Mutations in a nanobody against BamE

The target is outer membrane protein assembly factor BamE.

Target sequence: MKHRIFVFIFLLSSLIAKSQTSNIMTSSEFEGIKINTTTLADLKKTKGKQSAVEKLLGPAASFSMNETETYYYFTFNGLKVDFSTMGSKPFVESFEINSNASSITIKGATVTIGDNISKLGKIVFSLGRNGAKSILFTECEDCDAFINIEFDQAANTITKISYMDMS

Starting nanobody and first template, numbered sequentially rather than by an antibody scheme: EVQLVESGGGLVQPGGSLRLSCTTSTSDLKIKDMGWYRQAPGKQRELVASIYKSGDTYYADSMKGRFTISRDNARNTVFLEMNNLTTEDTAVYYCNARMGSISEPFQDYWGQGTQVTVSS

The predicted pose of the binder on its target:
Amino acid sequence: MKHRIFVFIFLLSSLIAKSQTSNIMTSSEFEGIKINTTTLADLKKTKGKQSAVEKLLGPAASFSMNETETYYYFTFNGLKVDFSTMGSKPFVESFEINSNASSITIKGATVTIGDNISKLGKIVFSLGRNGAKSILFTECEDCDAFINIEFDQAANTITKISYMDMS
Amino acid sequence: EVQLVESGGGLVQPGGSLRLSCTTSTSDLKIKDMGWYRQAPGKQRELVASIYKSGDTYYADSMKGRFTISRDNARNTVFLEMNNLTTEDTAVYYCNARMGSISEPFQDYWGQGTQVTVSS
Repeated sequence: MKHRIFVFIFLLSSLIAKSQTSNIMTSSEFEGIKINTTTLADLKKTKGKQSAVEKLLGPAASFSMNETETYYYFTFNGLKVDFSTMGSKPFVESFEINSNASSITIKGATVTIGDNISKLGKIVFSLGRNGAKSILFTECEDCDAFINIEFDQAANTITKISYMDMS
Repeated sequence: EVQLVESGGGLVQPGGSLRLSCTTSTSDLKIKDMGWYRQAPGKQRELVASIYKSGDTYYADSMKGRFTISRDNARNTVFLEMNNLTTEDTAVYYCNARMGSISEPFQDYWGQGTQVTVSS
């Protein structure tokens, strides 16, 4: 948004304006992101049902629910996946790839923990408040769902890949 | 720090109504959904109603038609309108907010609870 900004720029110019960009994807590209061989779209279609999720991702190392059974938590080798299962709108709330036993494919590039970020091709960086860079993929600038790739700033090697849906 | 502050509980006669509210404060986290749970003595905590940032709602089956959840995103406040109350609605009501950020995974945050007592 617009314009107001420049304003509280207090300074803004220093804090925000530098690079708050994300790598924009079409809806088709975003839904076609793969965790291992499974697309995000297909994972969403499971609605968090244990047997359906395991048919796609293999047997979970663990499966649990919160007290009211409104959130389902799955752990696989190198991957965690959480579902919100409230009501008629179950969805993938988050996933995290935390070892090279799992990988992500984004726009044809497959990467995992320890890979150099150059494997992603041309990308833009997002900048946190402490100056640390990360790589953000989303459907639109103000969308509430995104993939964030964190990496070692000196080595440029991926340390964490996460997806969050904040809607 | 994260803080959830409930208000609106109290004593009411059967058939009466109450409106609960909960204001959430946080400087670094984004609030995904907010809701109300309740726990009666000797029972497990149960979901009453939840509402997403979008305004989409979910009600436990037993609450539909009597309770209404709503949300003021500008004030990070969630409300529960409870009508036609019965003694079976007596419980401690807890506000919940699920929050996270790019750097922090989603977690549930809870208020201290507010007592609702339906008694003649």

Every structure and every effect on binding described here is a computational prediction, not a measurement.

Problem: Does asparagine in place of the binder's Lys32 sacrifice binding strength?

Solution: Yes, predicted strength is sacrificed. Lys32, in CDR1, forms a salt bridge with target Glu93 and rests against target Met166. The mutant cannot be placed reliably on the target, but a shorter, neutral asparagine presumably gives up that charge pairing.

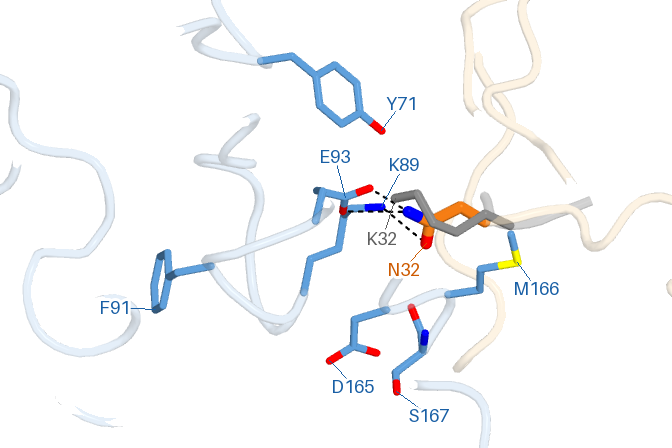
Asparagine in place of Lys32, with the old side chain gray, the new one orange and target residues, including Glu93 and Met166, blue. Throughout, dashed lines are the polar contacts of just the one model drawn; the description keeps to bonds found in a majority of the models.

Problem: Is it true, as my colleague thinks, that the nanobody with lysine in place of Tyr58 binds more poorly than the template?

Solution: No, predicted binding is comparable, and the template stays. Tyr58, in CDR2, lies against target Met86 and Gly87, whereas lysine only grazes target Thr70. The ring's contacts seem dispensable here.

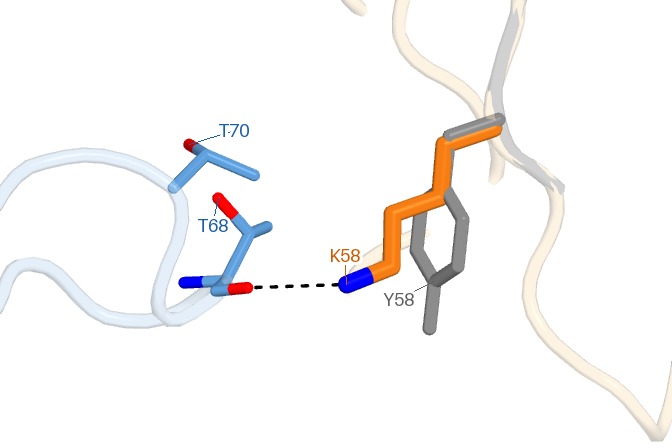
Lysine in place of Tyr58, with target Thr68 and Thr70 and the old binder laid onto the new pose.

Problem: Could tryptophan in place of Phe106 cost the binder some of its grip?

Solution: Yes, the modelled grip loosens. Phe106, in CDR3, nestles among target Glu93, Met164, Asp165 and Met166. The mutant's binding position is uncertain, but the larger double ring may not fit this site.

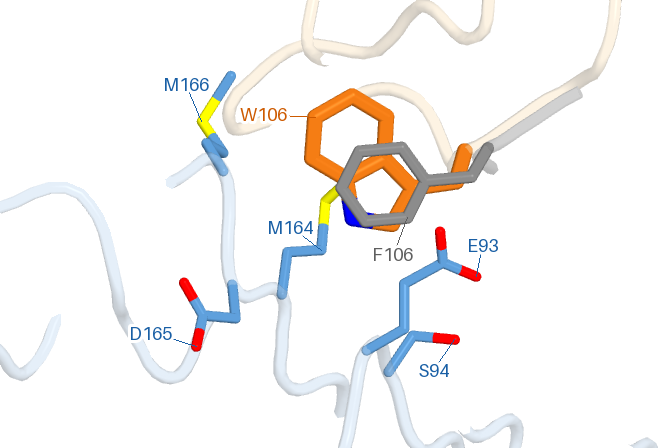
Tryptophan in place of Phe106, with target Glu93, Met164 and Met166.

Problem: Could you tell me whether aspartate in place of Phe106 improves the binder's affinity?

Solution: No, predicted affinity drops sharply. No dependable pose emerges, but aspartate would remove the ring's packing and bring a negative charge near target Glu93 and Asp165, which probably repel it.

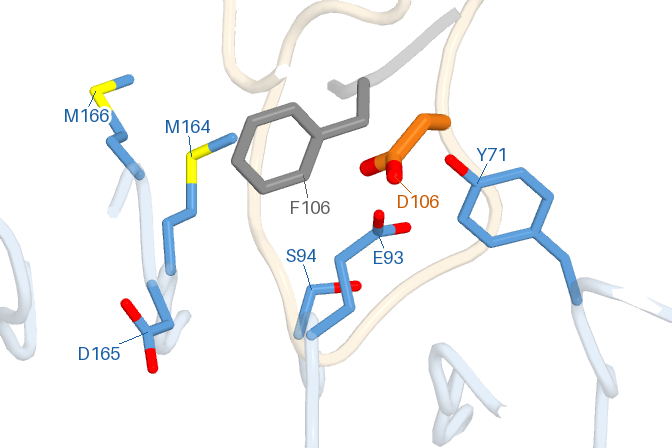
Aspartate in place of Phe106, laid onto the template's pose, with target Glu93, Met164 and Asp165.

Problem: True or false: the nanobody with tyrosine in place of Phe106 binds less tightly than the template.

Solution: True, it is predicted to bind far less tightly, again without a trustworthy pose. Tyrosine adds only a hydroxyl, so the site seems to have little tolerance for extra bulk or polarity.

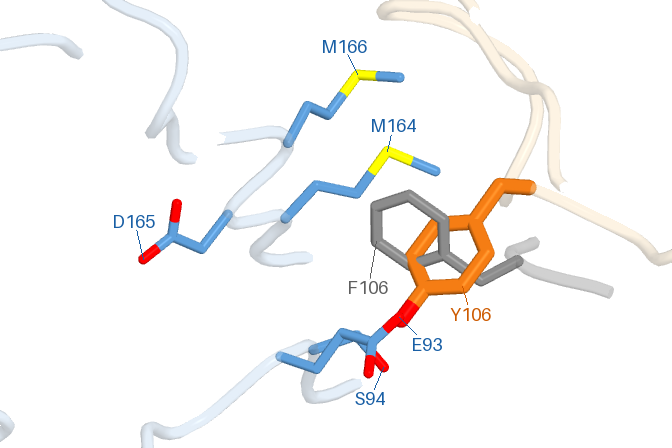
Tyrosine in place of Phe106, with target Glu93, Ser94 and Met164.

Problem: Any binding penalty from arginine in place of the binder's Asp33, together with asparagine in place of Glu104?

Solution: None; the prediction is a bonus, and this mutant becomes the template. Asp33, in CDR1, hydrogen-bonds to target Tyr71 but sits near the like charge of target Glu93. Arginine keeps the bond and packs against target Tyr71 and Met86, although binder Tyr52 loses its contacts with target Ser84 and Phe91. Position 104, in CDR3, only brushes target Met164 before and after. Relief of repulsion is a plausible cause, but the two mutations' effects cannot be separated.

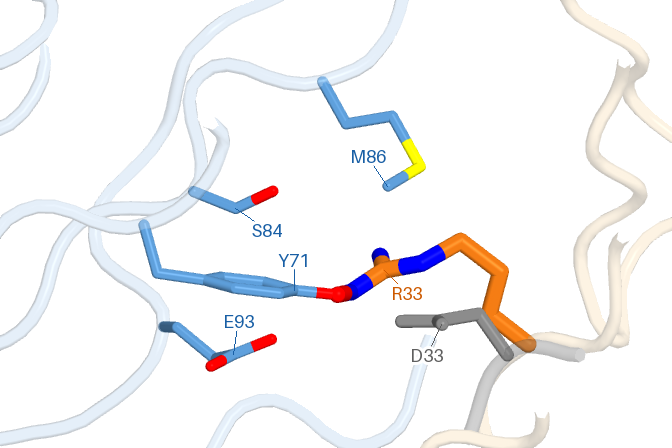
Arginine in place of Asp33, with target Tyr71, Met86 and Glu93.

Problem: Do isoleucines in place of the binder's Pro105 and Asp108 sacrifice binding strength?

Solution: Yes, computed strength falls. In CDR3, Ile105 skims target Asp82, Ser94, Glu96 and Met164, where proline has no steady contact. Ile108 packs against target Tyr71, which aspartate only grazes, and binder Arg98 gains a salt bridge to target Asp82. These gains do not explain the decline.

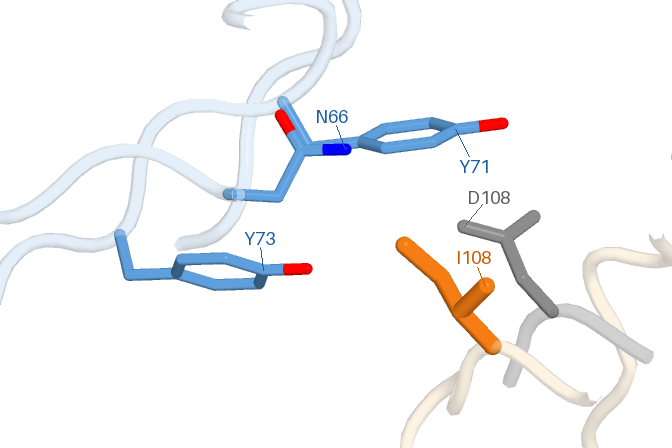
Isoleucine in place of Asp108, with target Asn66, Tyr71 and Tyr73.

Problem: Is my colleague correct that isoleucine in place of Arg98 makes the nanobody bind more poorly than the template?

Solution: Yes, the prediction sides with your colleague. Isoleucine keeps this CDR3 position against target Tyr71 but cannot form arginine's salt bridge with target Glu93, a likely cause of the drop. Binder Arg33 also loses its hold on Tyr71.

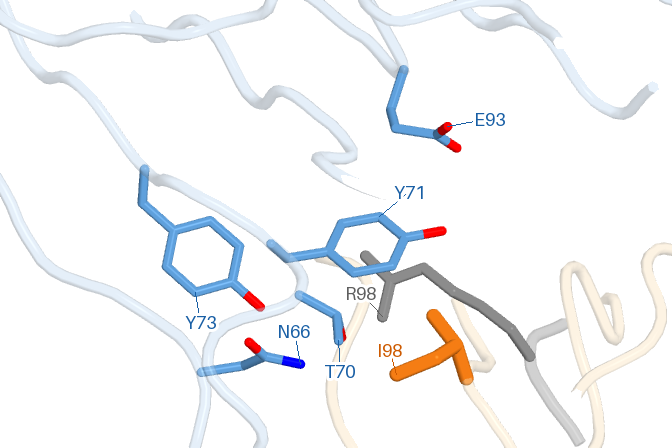
Isoleucine in place of Arg98, with target Tyr71, Tyr73 and Glu93.

Problem: Could proline in place of Arg33 cost the binder some of its grip?

Solution: No, the modelled grip tightens greatly, and proline joins the template. It gives up arginine's hydrogen bond and packing, keeping just a faint touch on target Tyr71. Elsewhere, binder Ser50 meets target Met86 and binder Phe106 reaches target Ser94. The contacts hardly account for so large a gain; compact, rigid proline may hold CDR1 in a favorable shape.

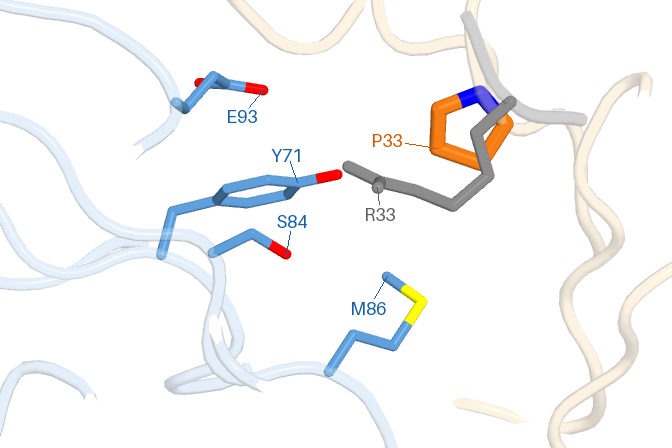
Proline in place of Arg33, with target Tyr71, Met86 and Glu93.

Problem: Would you tell me whether threonine in place of Ser101 improves the binder's affinity?

Solution: No, predicted affinity drops. Either residue at this CDR3 position makes only glancing contact with target Met164 and Met166, so the contacts leave the loss unexplained.

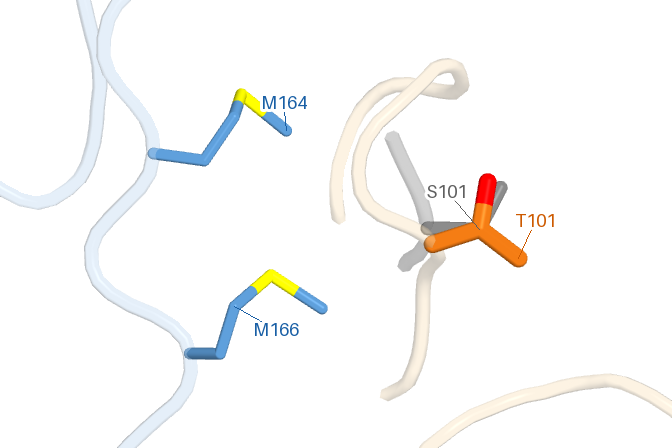
Threonine in place of Ser101, with target Met164 and Met166.

Problem: True or false: the nanobody with methionine in place of Pro33 and tyrosine in place of Arg98 binds less tightly than the template.

Solution: True, it is predicted to bind far less tightly, and in a different pose. Met33 lies against target Thr70 and Tyr71, making more contact than proline. Tyr98 keeps the packing with target Tyr71 and the hydrogen bond to target Tyr73, but loses the salt bridge to target Glu93. This mutant alone cannot apportion the blame.

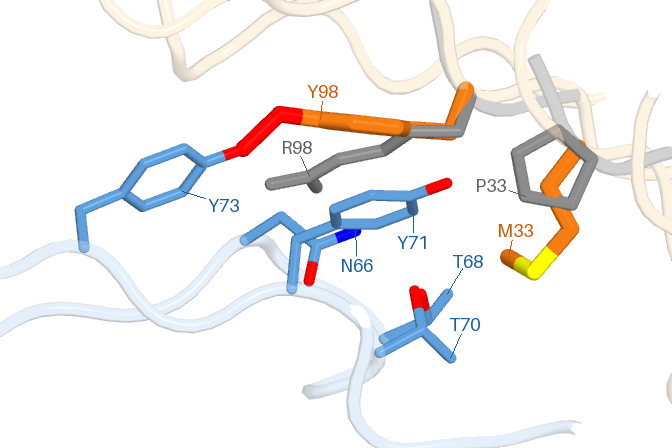
Methionine in place of Pro33 and tyrosine in place of Arg98, with target Thr70, Tyr71 and Tyr73 and the old binder laid onto the new pose.

Problem: Any binding penalty from tyrosine in place of the binder's Arg98 on its own?

Solution: Yes, a large predicted penalty, even with Pro33 retained. Tyrosine contacts target Asn66, Tyr71 and Tyr73, but the bridge to Glu93 is gone. The pose shifts, parting binder Ile102 from target Phe146 and binder Phe106 from target Glu93. Packing and a hydrogen bond apparently cannot replace the positive charge.

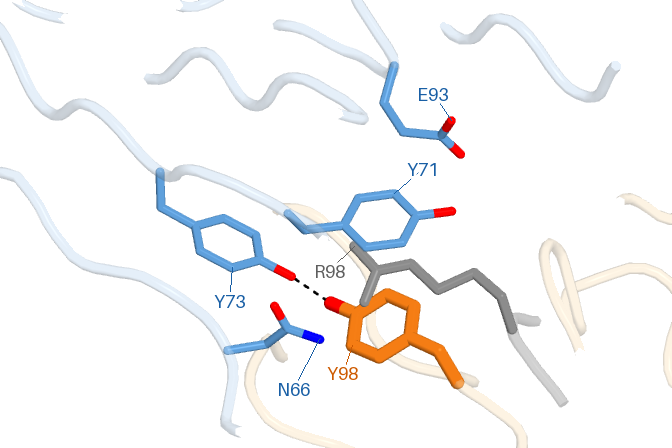
Tyrosine in place of Arg98, with target Asn66, Tyr71, Tyr73 and Glu93.

Problem: Does glutamate in place of the binder's Arg98 sacrifice binding strength?

Solution: Yes, much of the predicted strength is sacrificed. The mutant has no reliable pose, but reversing the charge probably turns attraction to target Glu93 into repulsion.

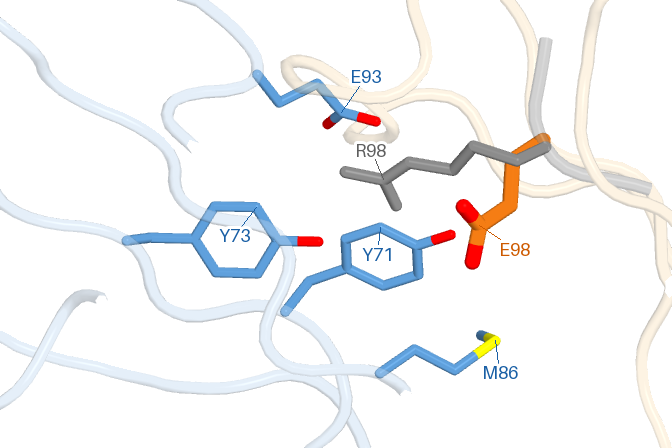
Glutamate in place of Arg98, laid onto the template's pose, with target Tyr71, Tyr73 and Glu93.

Problem: My colleague thinks the nanobody with glycine in place of Lys32 and histidine in place of Tyr58 binds more poorly than the template. Do you agree?

Solution: Yes, computed binding is far poorer. Glycine loses the salt bridge to target Glu93, the hydrogen bond to the backbone of target Asp165 and most of the contact with target Met166. Histidine stays against target Met86 and Gly87, adding a hydrogen bond to the latter's backbone. The earlier single mutants make the loss of Lys32 the likelier cause, though neither of these mutations is tested alone.

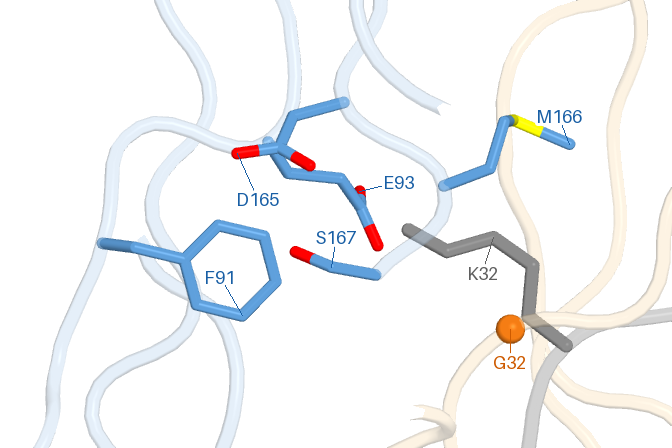
Glycine in place of Lys32, with target Glu93, Asp165 and Met166.

Problem: Could isoleucine in place of Lys30 cost the binder some of its grip?

Solution: No, the modelled grip tightens, and Ile30 enters the template. Both residues at this CDR1 position lean on target Met166, whose nonpolar side chain plausibly suits isoleucine better. Binder Lys32 and Lys53 also gain hydrogen bonds to the target backbone, at Ser167 and Met166 respectively.

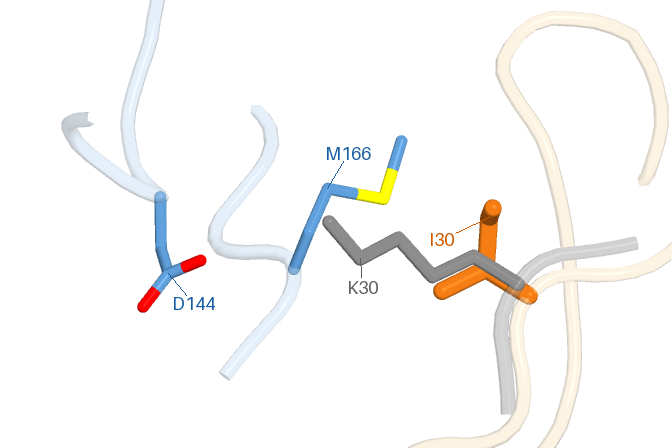
Isoleucine in place of Lys30, with target Asp144 and Met166.

Problem: Could you tell me whether arginine in place of Pro33, with threonine in place of Ser101, improves the binder's affinity?

Solution: No, predicted affinity drops steeply. Arg33 regains its contacts with target Tyr71 and Met86, while Thr101 merely brushes target Met164. However, the two backbone hydrogen bonds just gained disappear, and binder Ser50 leaves target Met86. Either mutation could contribute.

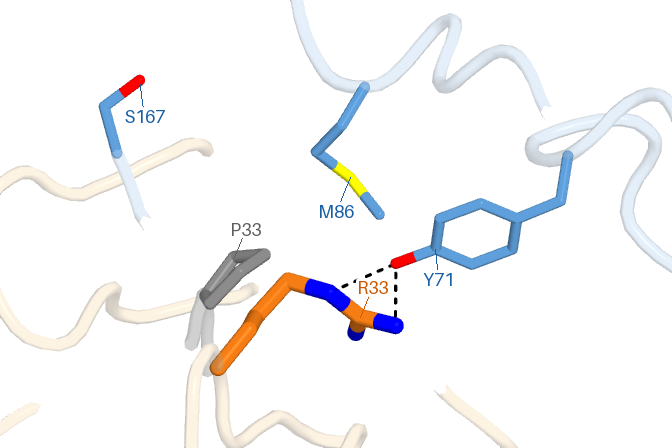
Arginine in place of Pro33, with target Tyr71, Met86 and Ser167.

Problem: True or false: with only threonine in place of Ser101, the nanobody binds less tightly than the current template.

Solution: True, it is predicted to bind less tightly. The light contacts with target Met164 and Met166 persist, but binder Phe106 loses target Ser94; perhaps the branched side chain disturbs CDR3. The drop is smaller than the double mutant's, suggesting that Arg33 adds a cost of its own there.

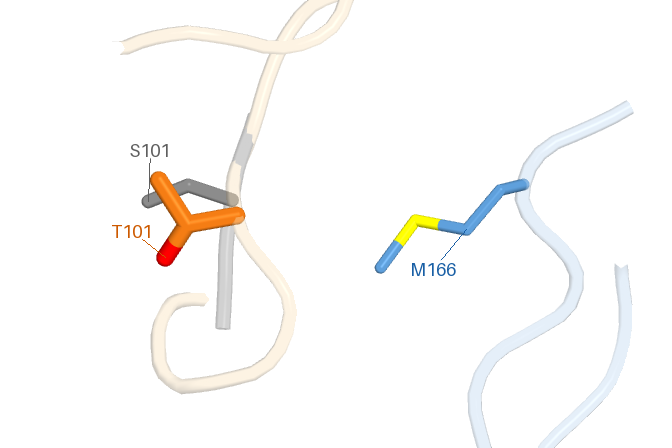
Threonine in place of Ser101, with target Met166.

Problem: Any binding penalty from leucine in place of the binder's Gly100?

Solution: Yes, a heavy predicted penalty. Gly100, in CDR3, has no lasting target contact. Leucine reaches target Met164, but binder Lys32 loses packing with target Glu93 and Ser167, as does binder Ser50 with target Met86. The loop may need glycine's small size or backbone freedom.

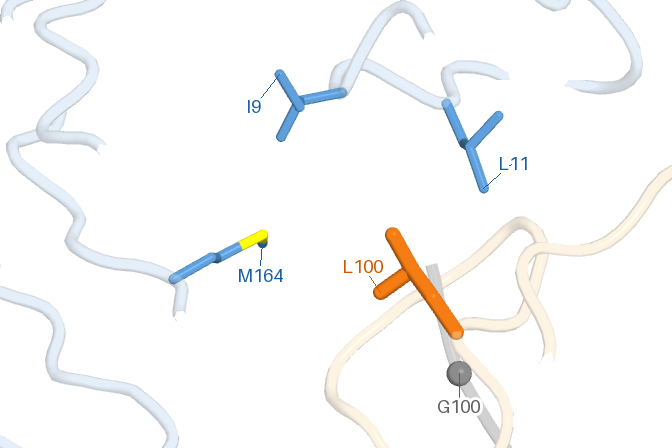
Leucine in place of Gly100, with target Ile9, Leu11 and Met164.

The best design has isoleucine in place of Lys30, proline in place of Asp33 and asparagine in place of Glu104. Its interface is confidently modelled, and its predicted binding is far better than the starting nanobody's.

Final sequence: EVQLVESGGGLVQPGGSLRLSCTTSTSDLIIKPMGWYRQAPGKQRELVASIYKSGDTYYADSMKGRFTISRDNARNTVFLEMNNLTTEDTAVYYCNARMGSISNPFQDYWGQGTQVTVSS

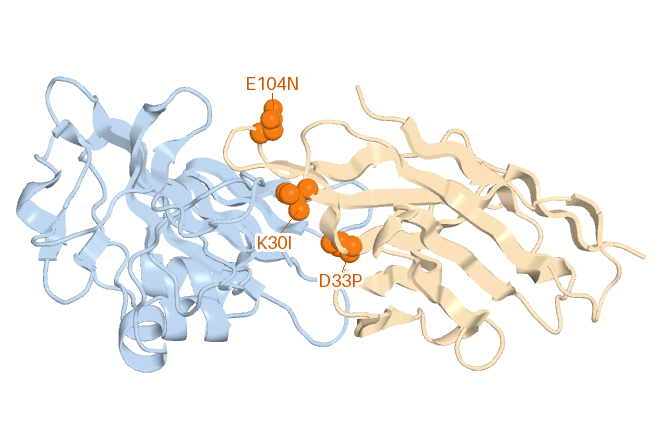
The whole final complex, with the target pale blue, the binder pale orange and the side chains that differ from the start as orange spheres.

The predictions favor a binder that meets target Glu93 with two positive side chains, Lys32 and Arg98, and fits Phe106 against target Glu93, Ser94, Met164 and Met166. They also favor a nonpolar residue at binder position 30, beside target Met166, and proline at 33, even though arginine there makes more contacts. In CDR3, the small Gly100 and Ser101 are preferred, while position 58 in CDR2 tolerates lysine.

The predictions argue against removing either positive charge near target Glu93, placing an acidic side chain beside it, or making binder position 106 larger or more polar. They also disfavor added bulk at binder positions 100 and 101, and paired isoleucines at 105 and 108. An extra contact seems worth little when it unsettles the ones around target Glu93.